# Interface edits in a minibinder against a DUF357 domain-containing protein

The target was a DUF357 domain-containing protein from unclassified Candidatus Bathyarchaeota.

Target sequence: MSAVKELLSEYIQNTERVFAEMKLSPDAVHVDREKARDIVDMAKRYLEDAKYYRDRKQFETGLASVAYGEGLLDALRLLGIAEFQWPQKK

Starting binder sequence: DEEDLSEDEKEVIFYELLIEVMRERNQSVVQELKEALSASESGDGESSEEVRKLVNEHLDILLSQAKKYRDKFKKIAKIRKERKAERAKQ

Predicted complex (target, then binder):
């Protein structure tokens, strides 16, 4: 339990830092800006879900939620639609 | 003790694997798009519109998967909450 709780807190913090630093460049890859925004909004929804589950001590579901949100953001980064760096763990 | 370590270790390992699988799913969609874009670049004419269509189609796949997983996480959270309540009665 405490290991999953700590991991969840780390993922939430990292994802919040990514949203604070992230820059969207949809024109550079010929993507509709509305579609890029929809993916970002969904990732934000997953982050909010993770905080909701954290506050209710459902740490496992919270971790799965924020991890999926990070996967969405990483997909945008790998496509060049979003620019950011994942915070380092250490 | 051994039971405590085994249960906690199993949960951490399970969620780390789940996170890995979810990242691979999103990366697979990204890779499919990159391959499609490479094939499209060898064509002429309407390549800009074809690129936009391909990107939007793959972002729709990401968004559709994200909506489905969000619903699944809600169901899992409900099941886990019910199991926790049942154990508390025992």

All structures and binding effects described here were predicted by computation, and none was measured in the laboratory.

## Hydrophobic contacts along both helices

Lysine in place of Leu59 and proline in place of Arg80 were predicted to weaken binding greatly relative to the starting design, the initial template. Leu59 had rested against target Val31, Lys35 and Ile81, and Arg80 had formed a salt bridge with target Glu60. The variant could not be placed reliably. Either a charge in a hydrophobic site or a helix-disrupting proline could have been responsible.

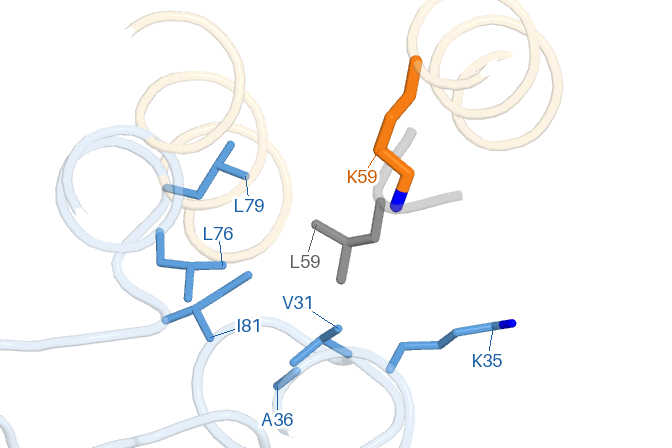
Lysine in place of Leu59, overlaid on the template's pose near target Val31, Lys35 and Ile81, with the old side chain gray, the new one orange and target residues blue. Dashes in these pictures mark polar contacts in a single prediction; the text counts only contacts that most of the models share.

A variant with alanine in place of Val30 and phenylalanine in place of Tyr69 was expected to be a much weaker binder. Valine had reached target Ala75 and Leu79, whereas alanine reached only Ala75. Phe69 kept the contact with target Tyr68, so lost hydrophobic coverage at position 30 was the likelier cause.

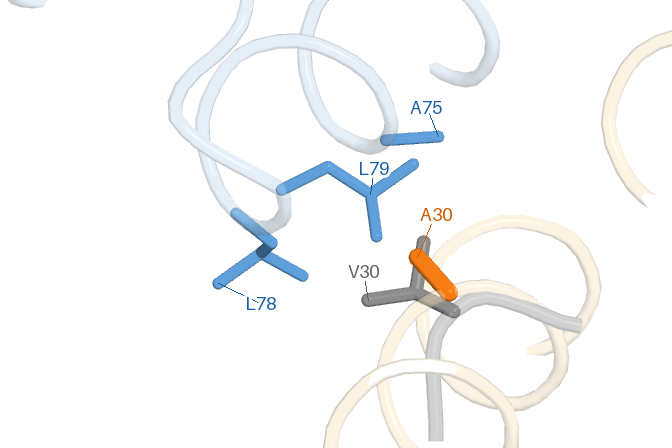
Alanine in place of Val30, with target Ala75, Leu78 and Leu79.

Tryptophan in place of Ile19, combined with histidine in place of Arg52, was predicted to weaken binding sharply. The bulky ring stayed against target Ala67 but exchanged target Leu63 for Tyr11. His52 hydrogen-bonded to target Asp32 and the His30 backbone, but gave up arginine's salt bridge with Asp32. Either change may have unsettled the fit.

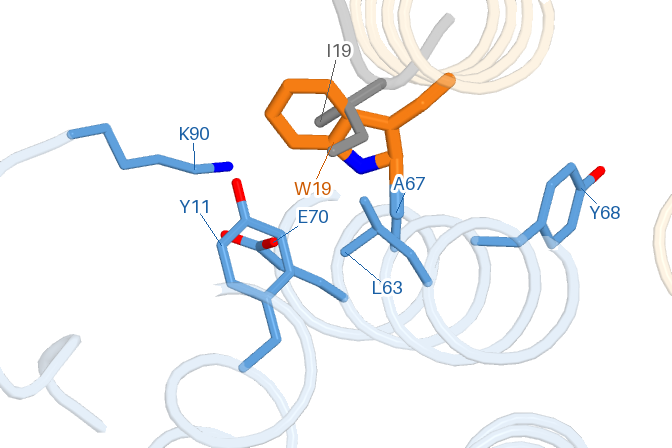
Tryptophan in place of Ile19, with target Tyr11, Leu63 and Ala67.

Alanine in place of Met22 and arginine in place of Lys74 were predicted to strengthen binding. Ala22 retained methionine's contact with target Tyr68 but not Ala64, while Arg74, like the lysine, only grazed target Tyr53. Binder Val12 gained contact with target Glu60, and binder Tyr15 met and hydrogen-bonded to target Thr61. The smaller side chain may have let the first helix settle differently, although neither edit was tested alone. This variant became the template.

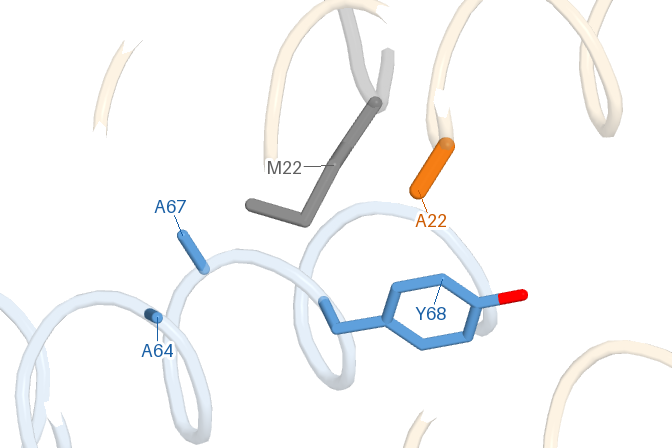
Alanine in place of Met22, with target Ala64, Ala67 and Tyr68.

## The second helix and the surface around target Tyr46 and Tyr68

With serine in place of Val51 and leucine in place of Ala77, the design was expected to be a far weaker binder. Val51 had made no consistent contact in the template, whereas Ala77 had fitted against target Tyr53 and Thr61, with a backbone hydrogen bond to target Gln58. No dependable pose emerged, possibly because leucine was too large for this close approach.

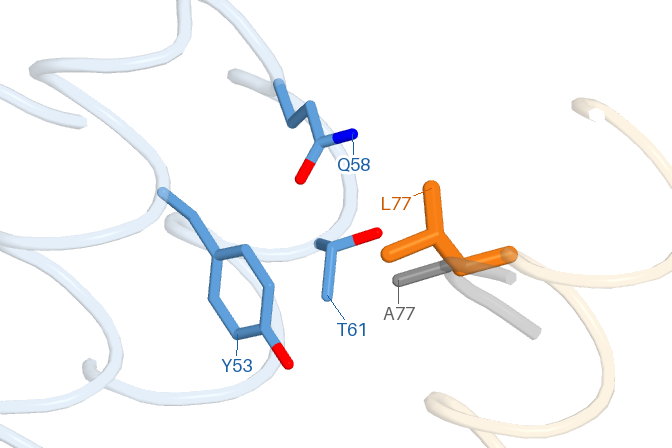
Leucine in place of Ala77, with target Tyr53, Gln58 and Thr61.

Leucine in place of Asp8 and tryptophan in place of Tyr69 left predicted binding essentially unchanged, and the template was retained. Neither residue at position 8 engaged the target consistently. Trp69 lay against target Tyr68 as tyrosine had, suggesting that the site accepted a larger aromatic ring without benefiting from it.

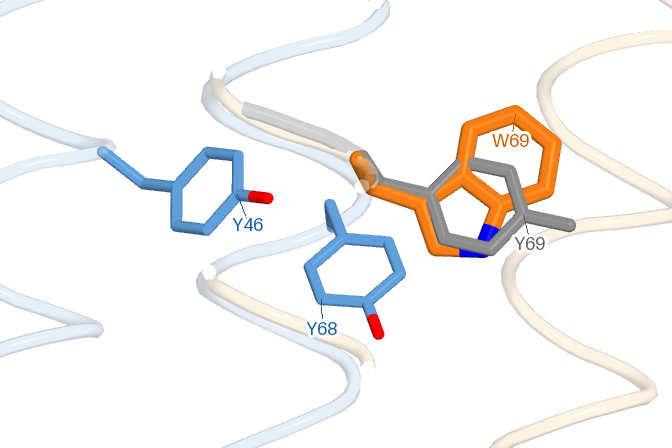
Tryptophan in place of Tyr69, with target Tyr46 and Tyr68.

Methionine in place of Leu62, together with threonine in place of Phe73, was predicted to weaken binding substantially. Met62 pressed against target Ile39 and Ala75, which leucine had only brushed. Thr73 lost the ring's contacts with target Tyr46 and Ala64 and merely skimmed Thr61 and Ser65. Binder Tyr15 also separated from target Thr61, so the fit apparently shifted beyond the edited sites.

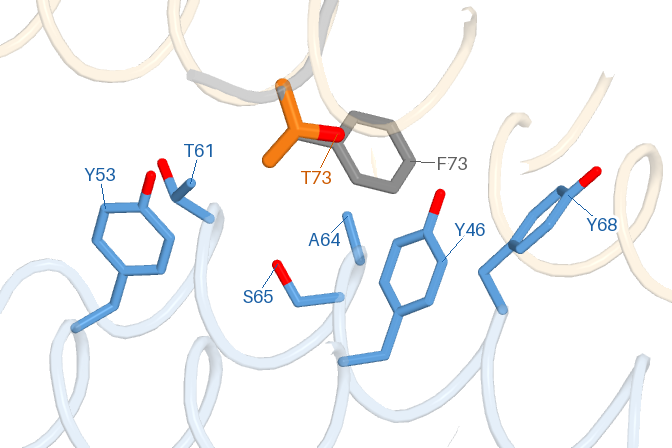
Threonine in place of Phe73, with target Tyr46, Thr61, Ala64 and Ser65.

The variant carrying glutamine in place of Leu62 and glutamate in place of Gln65 was expected to bind much more weakly. Leu62 had lightly touched target Ile39, Leu72 and Ala75, and Gln65 had just reached target Tyr68. The new complex was too uncertain to interpret, but these largely nonpolar surroundings may have disfavored an added amide or charge.

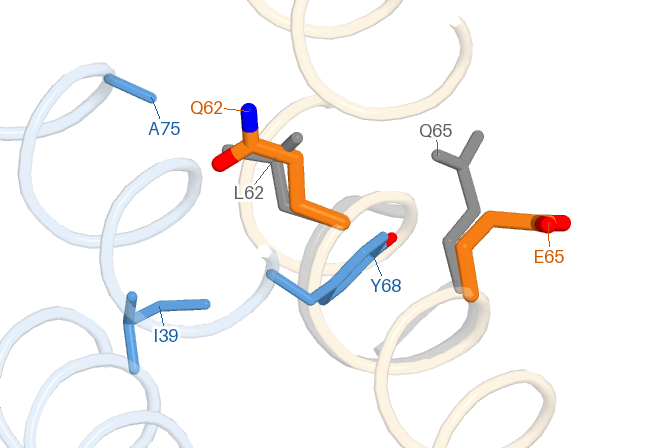
Glutamine in place of Leu62 and glutamate in place of Gln65, with target Ile39, Tyr68 and Ala75.

A large loss of binding was predicted for tryptophan in place of Lys34 with glutamate in place of Arg70. Lys34 had leaned on target Leu78. Arg70 had lain along target Arg45 and Tyr46, close to the former's positive charge, and formed a salt bridge with target Asp49. The variant had no reliable placement. Repulsion between Glu70 and Asp49 was plausible, as was crowding by the tryptophan.

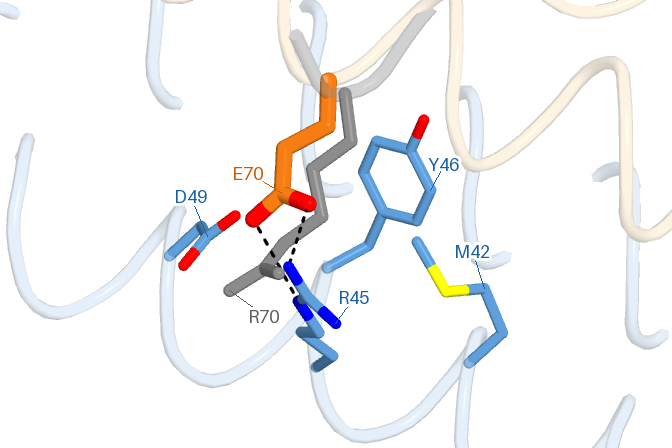
Glutamate in place of Arg70, with target Met42, Arg45, Tyr46 and Asp49.

Arginine in place of both Val55 and Ala66 was expected to give a far weaker binder. Val55 had covered target Val31, and Ala66 had nestled among target Met42, Tyr68 and Leu72, with a backbone hydrogen bond to target Tyr46. No credible complex was obtained, probably because these compact hydrophobic sites could not accommodate long, charged side chains.

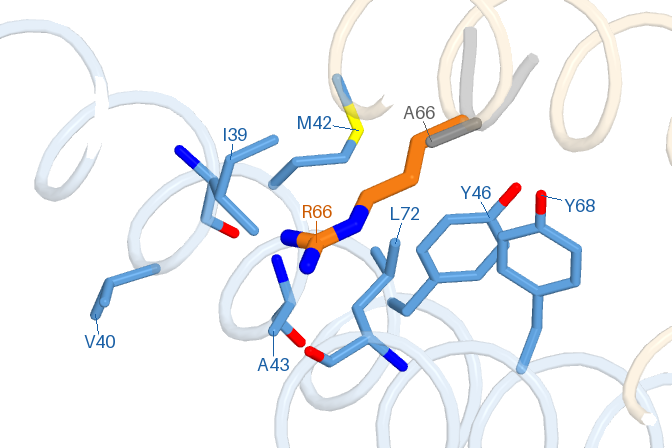
Arginine in place of Ala66, overlaid on the template's pose near target Met42, Tyr46, Tyr68 and Leu72.

## The surface around target Gln58 and Thr61, and more distant sites

Serine in place of Ala77 and glutamate in place of Ile79 were predicted to weaken binding. Ser77 preserved the contacts with target Tyr53 and Thr61 and hydrogen-bonded to target Gln58, while position 79 remained off the interface. Binder Val12 lost target Glu60, but the contacts did not clearly explain the decline. Serine and glutamate may have supported the local fold less well.

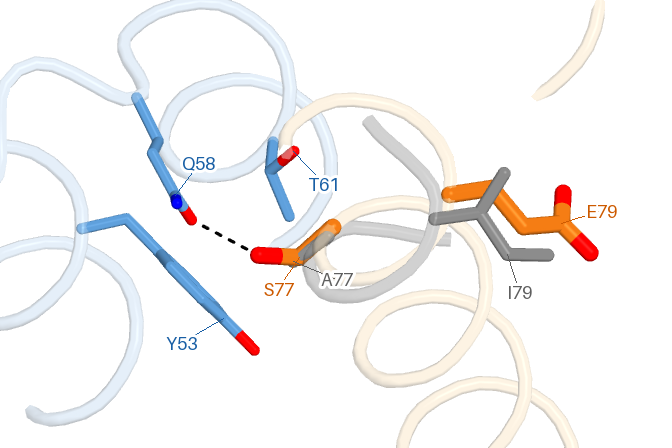
Serine in place of Ala77 and glutamate in place of Ile79, with target Tyr53, Gln58 and Thr61.

With glutamine in place of Ser48 and valine in place of Phe73, predicted binding stayed about level, and the template stood. Gln48 made a faint new contact with target His30. Val73 gave up the ring's packing and only brushed target Thr61 and Ser65, but binder Tyr69 gained target Tyr46 and a hydrogen bond to the Ala64 backbone, perhaps compensating. A ring at position 73 therefore appeared dispensable, and its loss alone was unlikely to explain the earlier threonine variant.

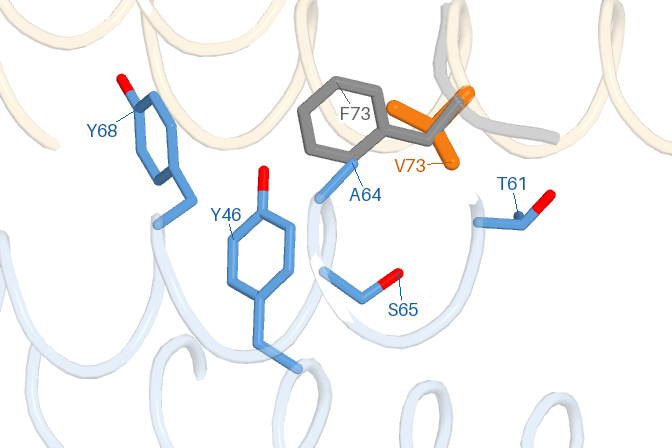
Valine in place of Phe73, with target Tyr46, Thr61, Ala64 and Ser65.

Phenylalanine in place of Tyr15, paired with methionine in place of Leu62, was expected to produce a much weaker binder. Phe15 still met target Glu60 and Thr61 but lost the hydrogen bond to Thr61 and the contact with Ala64. Met62 lay against target Leu72 and Ala75, more firmly than leucine had. Both methionine variants had now fared poorly, but both also lacked the Tyr15 hydrogen bond, so the causes could not be separated.

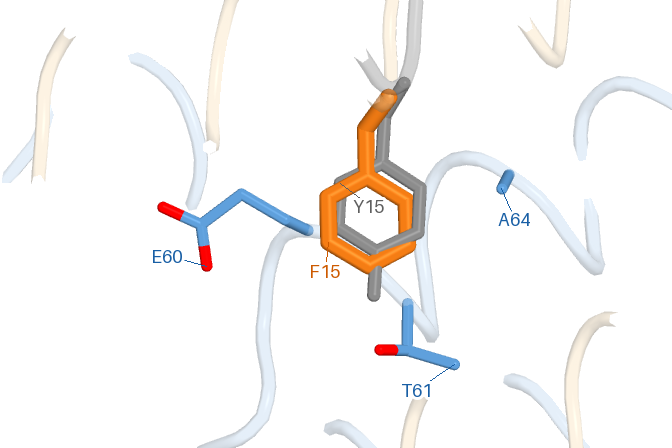
Phenylalanine in place of Tyr15, with target Glu60, Thr61 and Ala64.

Lysine in place of Arg23 and arginine in place of Lys81 had little predicted effect on binding and were not kept. Position 23 lost its faint contacts with target Ala67 and Glu70. Arg81 turned a light touch on target Gln58 into a hydrogen bond, but its proximity to the positive target Arg56 may have offset that gain.

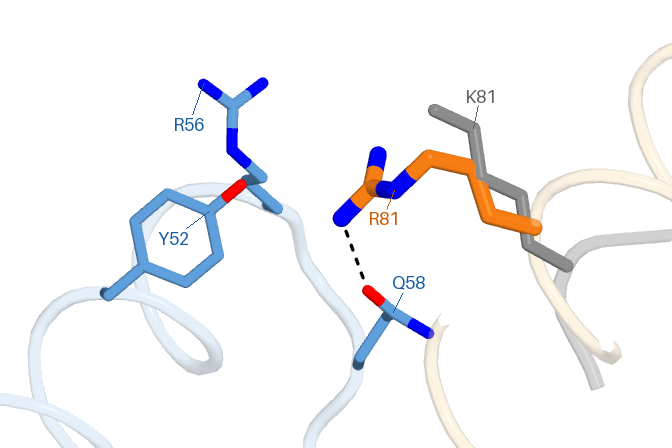
Arginine in place of Lys81, with target Tyr52, Arg56 and Gln58.

## Central and flanking positions of the second helix

Proline in place of Leu59 and glutamate in place of Ala77 were predicted to weaken binding severely. The variant could not be positioned with any certainty. Proline probably distorted the helix where leucine had met target Val31, Lys35 and Ile81. Glutamate brought bulk and charge to alanine's site against target Tyr53 and Thr61, so either edit might have sufficed.

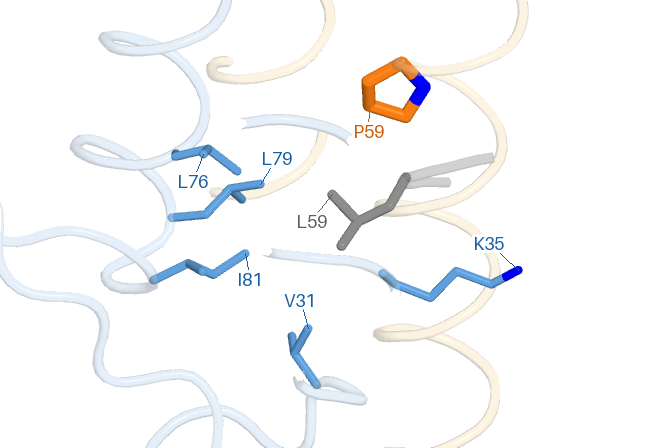
Proline in place of Leu59, overlaid on the template's pose near target Val31, Lys35 and Ile81.

A much weaker binder was expected from proline in place of Leu63 with phenylalanine in place of Tyr69. Leu63 had spanned target Asp38, Ile39 and Met42, and Tyr69 had adjoined target Tyr68. The variant's pose was unresolved. Proline, which cannot donate a helical backbone hydrogen bond, was a likelier cause than removal of the tyrosine hydroxyl.

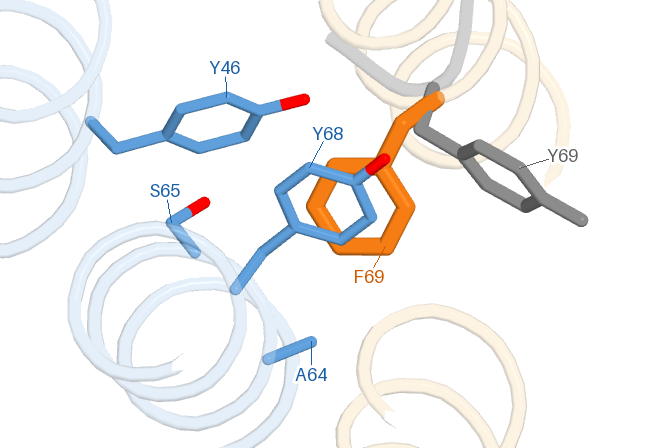
Phenylalanine in place of Tyr69, overlaid on the template's pose near target Tyr46 and Tyr68.

Lysine in place of Gly43 and phenylalanine in place of Tyr69 were predicted to strengthen binding, and both entered the template. Phe69 kept target Tyr68 and added target Tyr46, while binder Leu62 closed against target Leu72. Position 43 stayed clear of the target, although lysine may have stabilized the helix better than glycine. The result pointed to the partner edits as the problem in the earlier Phe69 variants. Binder Tyr15 lost its hydrogen bond to target Thr61, suggesting that this bond was not essential.

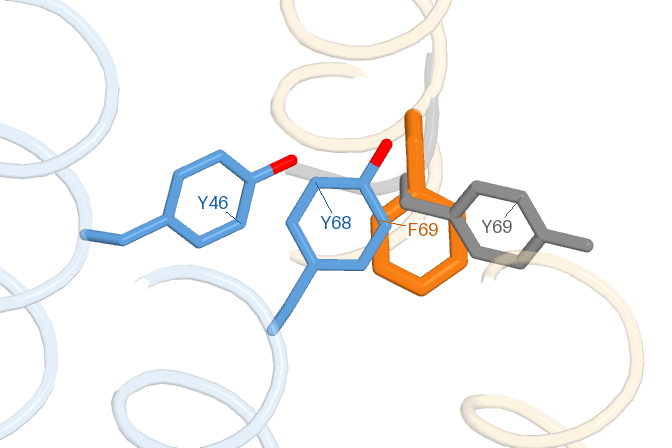
Phenylalanine in place of Tyr69, with target Tyr46 and Tyr68.

The variant with serine in place of Asp8 and methionine in place of Arg70 was expected to be a stronger binder and became the template. Asp8 had come close to the like-charged target Glu60, whereas Ser8 hydrogen-bonded to it. Met70 retained the contacts with target Arg45 and Tyr46, added Met42 and removed a positive charge near Arg45. Binder Arg74 took over the salt bridge to target Asp49, although it too lay near Arg45. Both edits plausibly contributed.

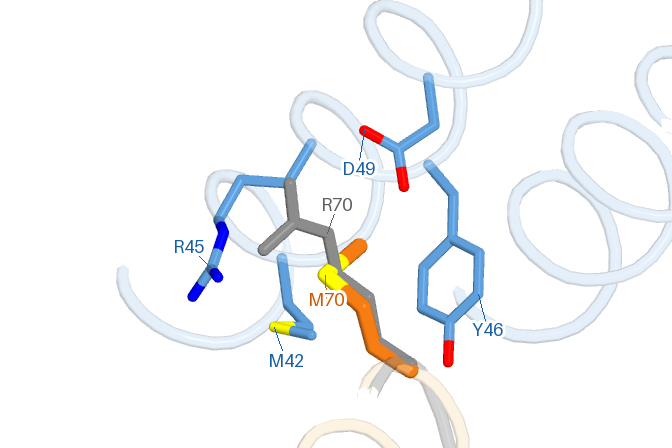
Methionine in place of Arg70, with target Met42, Arg45, Tyr46 and Asp49.

## The interface as a whole

The best design carried Ser8, Ala22, Lys43, Phe69, Met70 and Arg74. It was expected to be a far stronger binder than the starting design, and its interface was modelled with confidence.

Final binder sequence: DEEDLSESEKEVIFYELLIEVARERNQSVVQELKEALSASESKDGESSEEVRKLVNEHLDILLSQAKKFMDKFRKIAKIRKERKAERAKQ

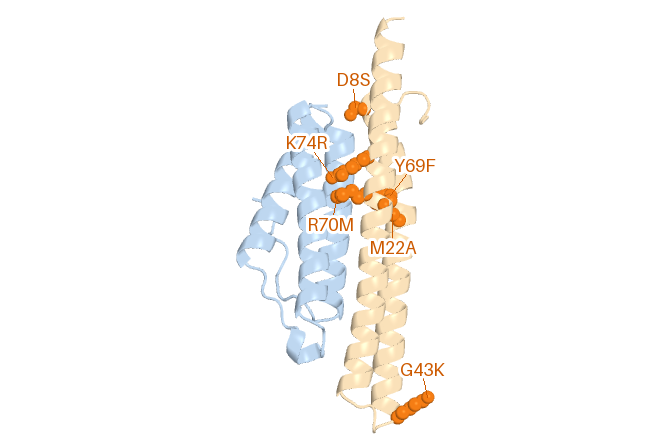
The final complex, with the target pale blue, the binder pale orange and side chains that differ from the start as orange spheres.

The predictions favored a hydrophobic stripe along the binder's second helix, with Val55, Leu59, Leu62 and Leu63 covering target Val31, Ile39, Met42, Leu72 and Ile81. They also favored an aromatic ring at position 69 against target Tyr46 and Tyr68, methionine at 70, and a hydrophobic residue at 73. Alanine suited the close approaches at positions 22, 66 and 77, while Tyr15 and Val30 supplied packing from the first helix. At the edges, the preferred pairings were binder Ser8 with target Glu60, binder Asp60 with target Lys35, and binder Arg74 with target Asp49.

Because edits came in pairs, individual preferences remained inferences. The predictions argued against prolines in the second helix, charged or polar residues in the hydrophobic stripe, methionine at 62, bulky side chains at 19, 66 or 77, a shorter one at 30, and negative charge facing target Asp49 or Glu60.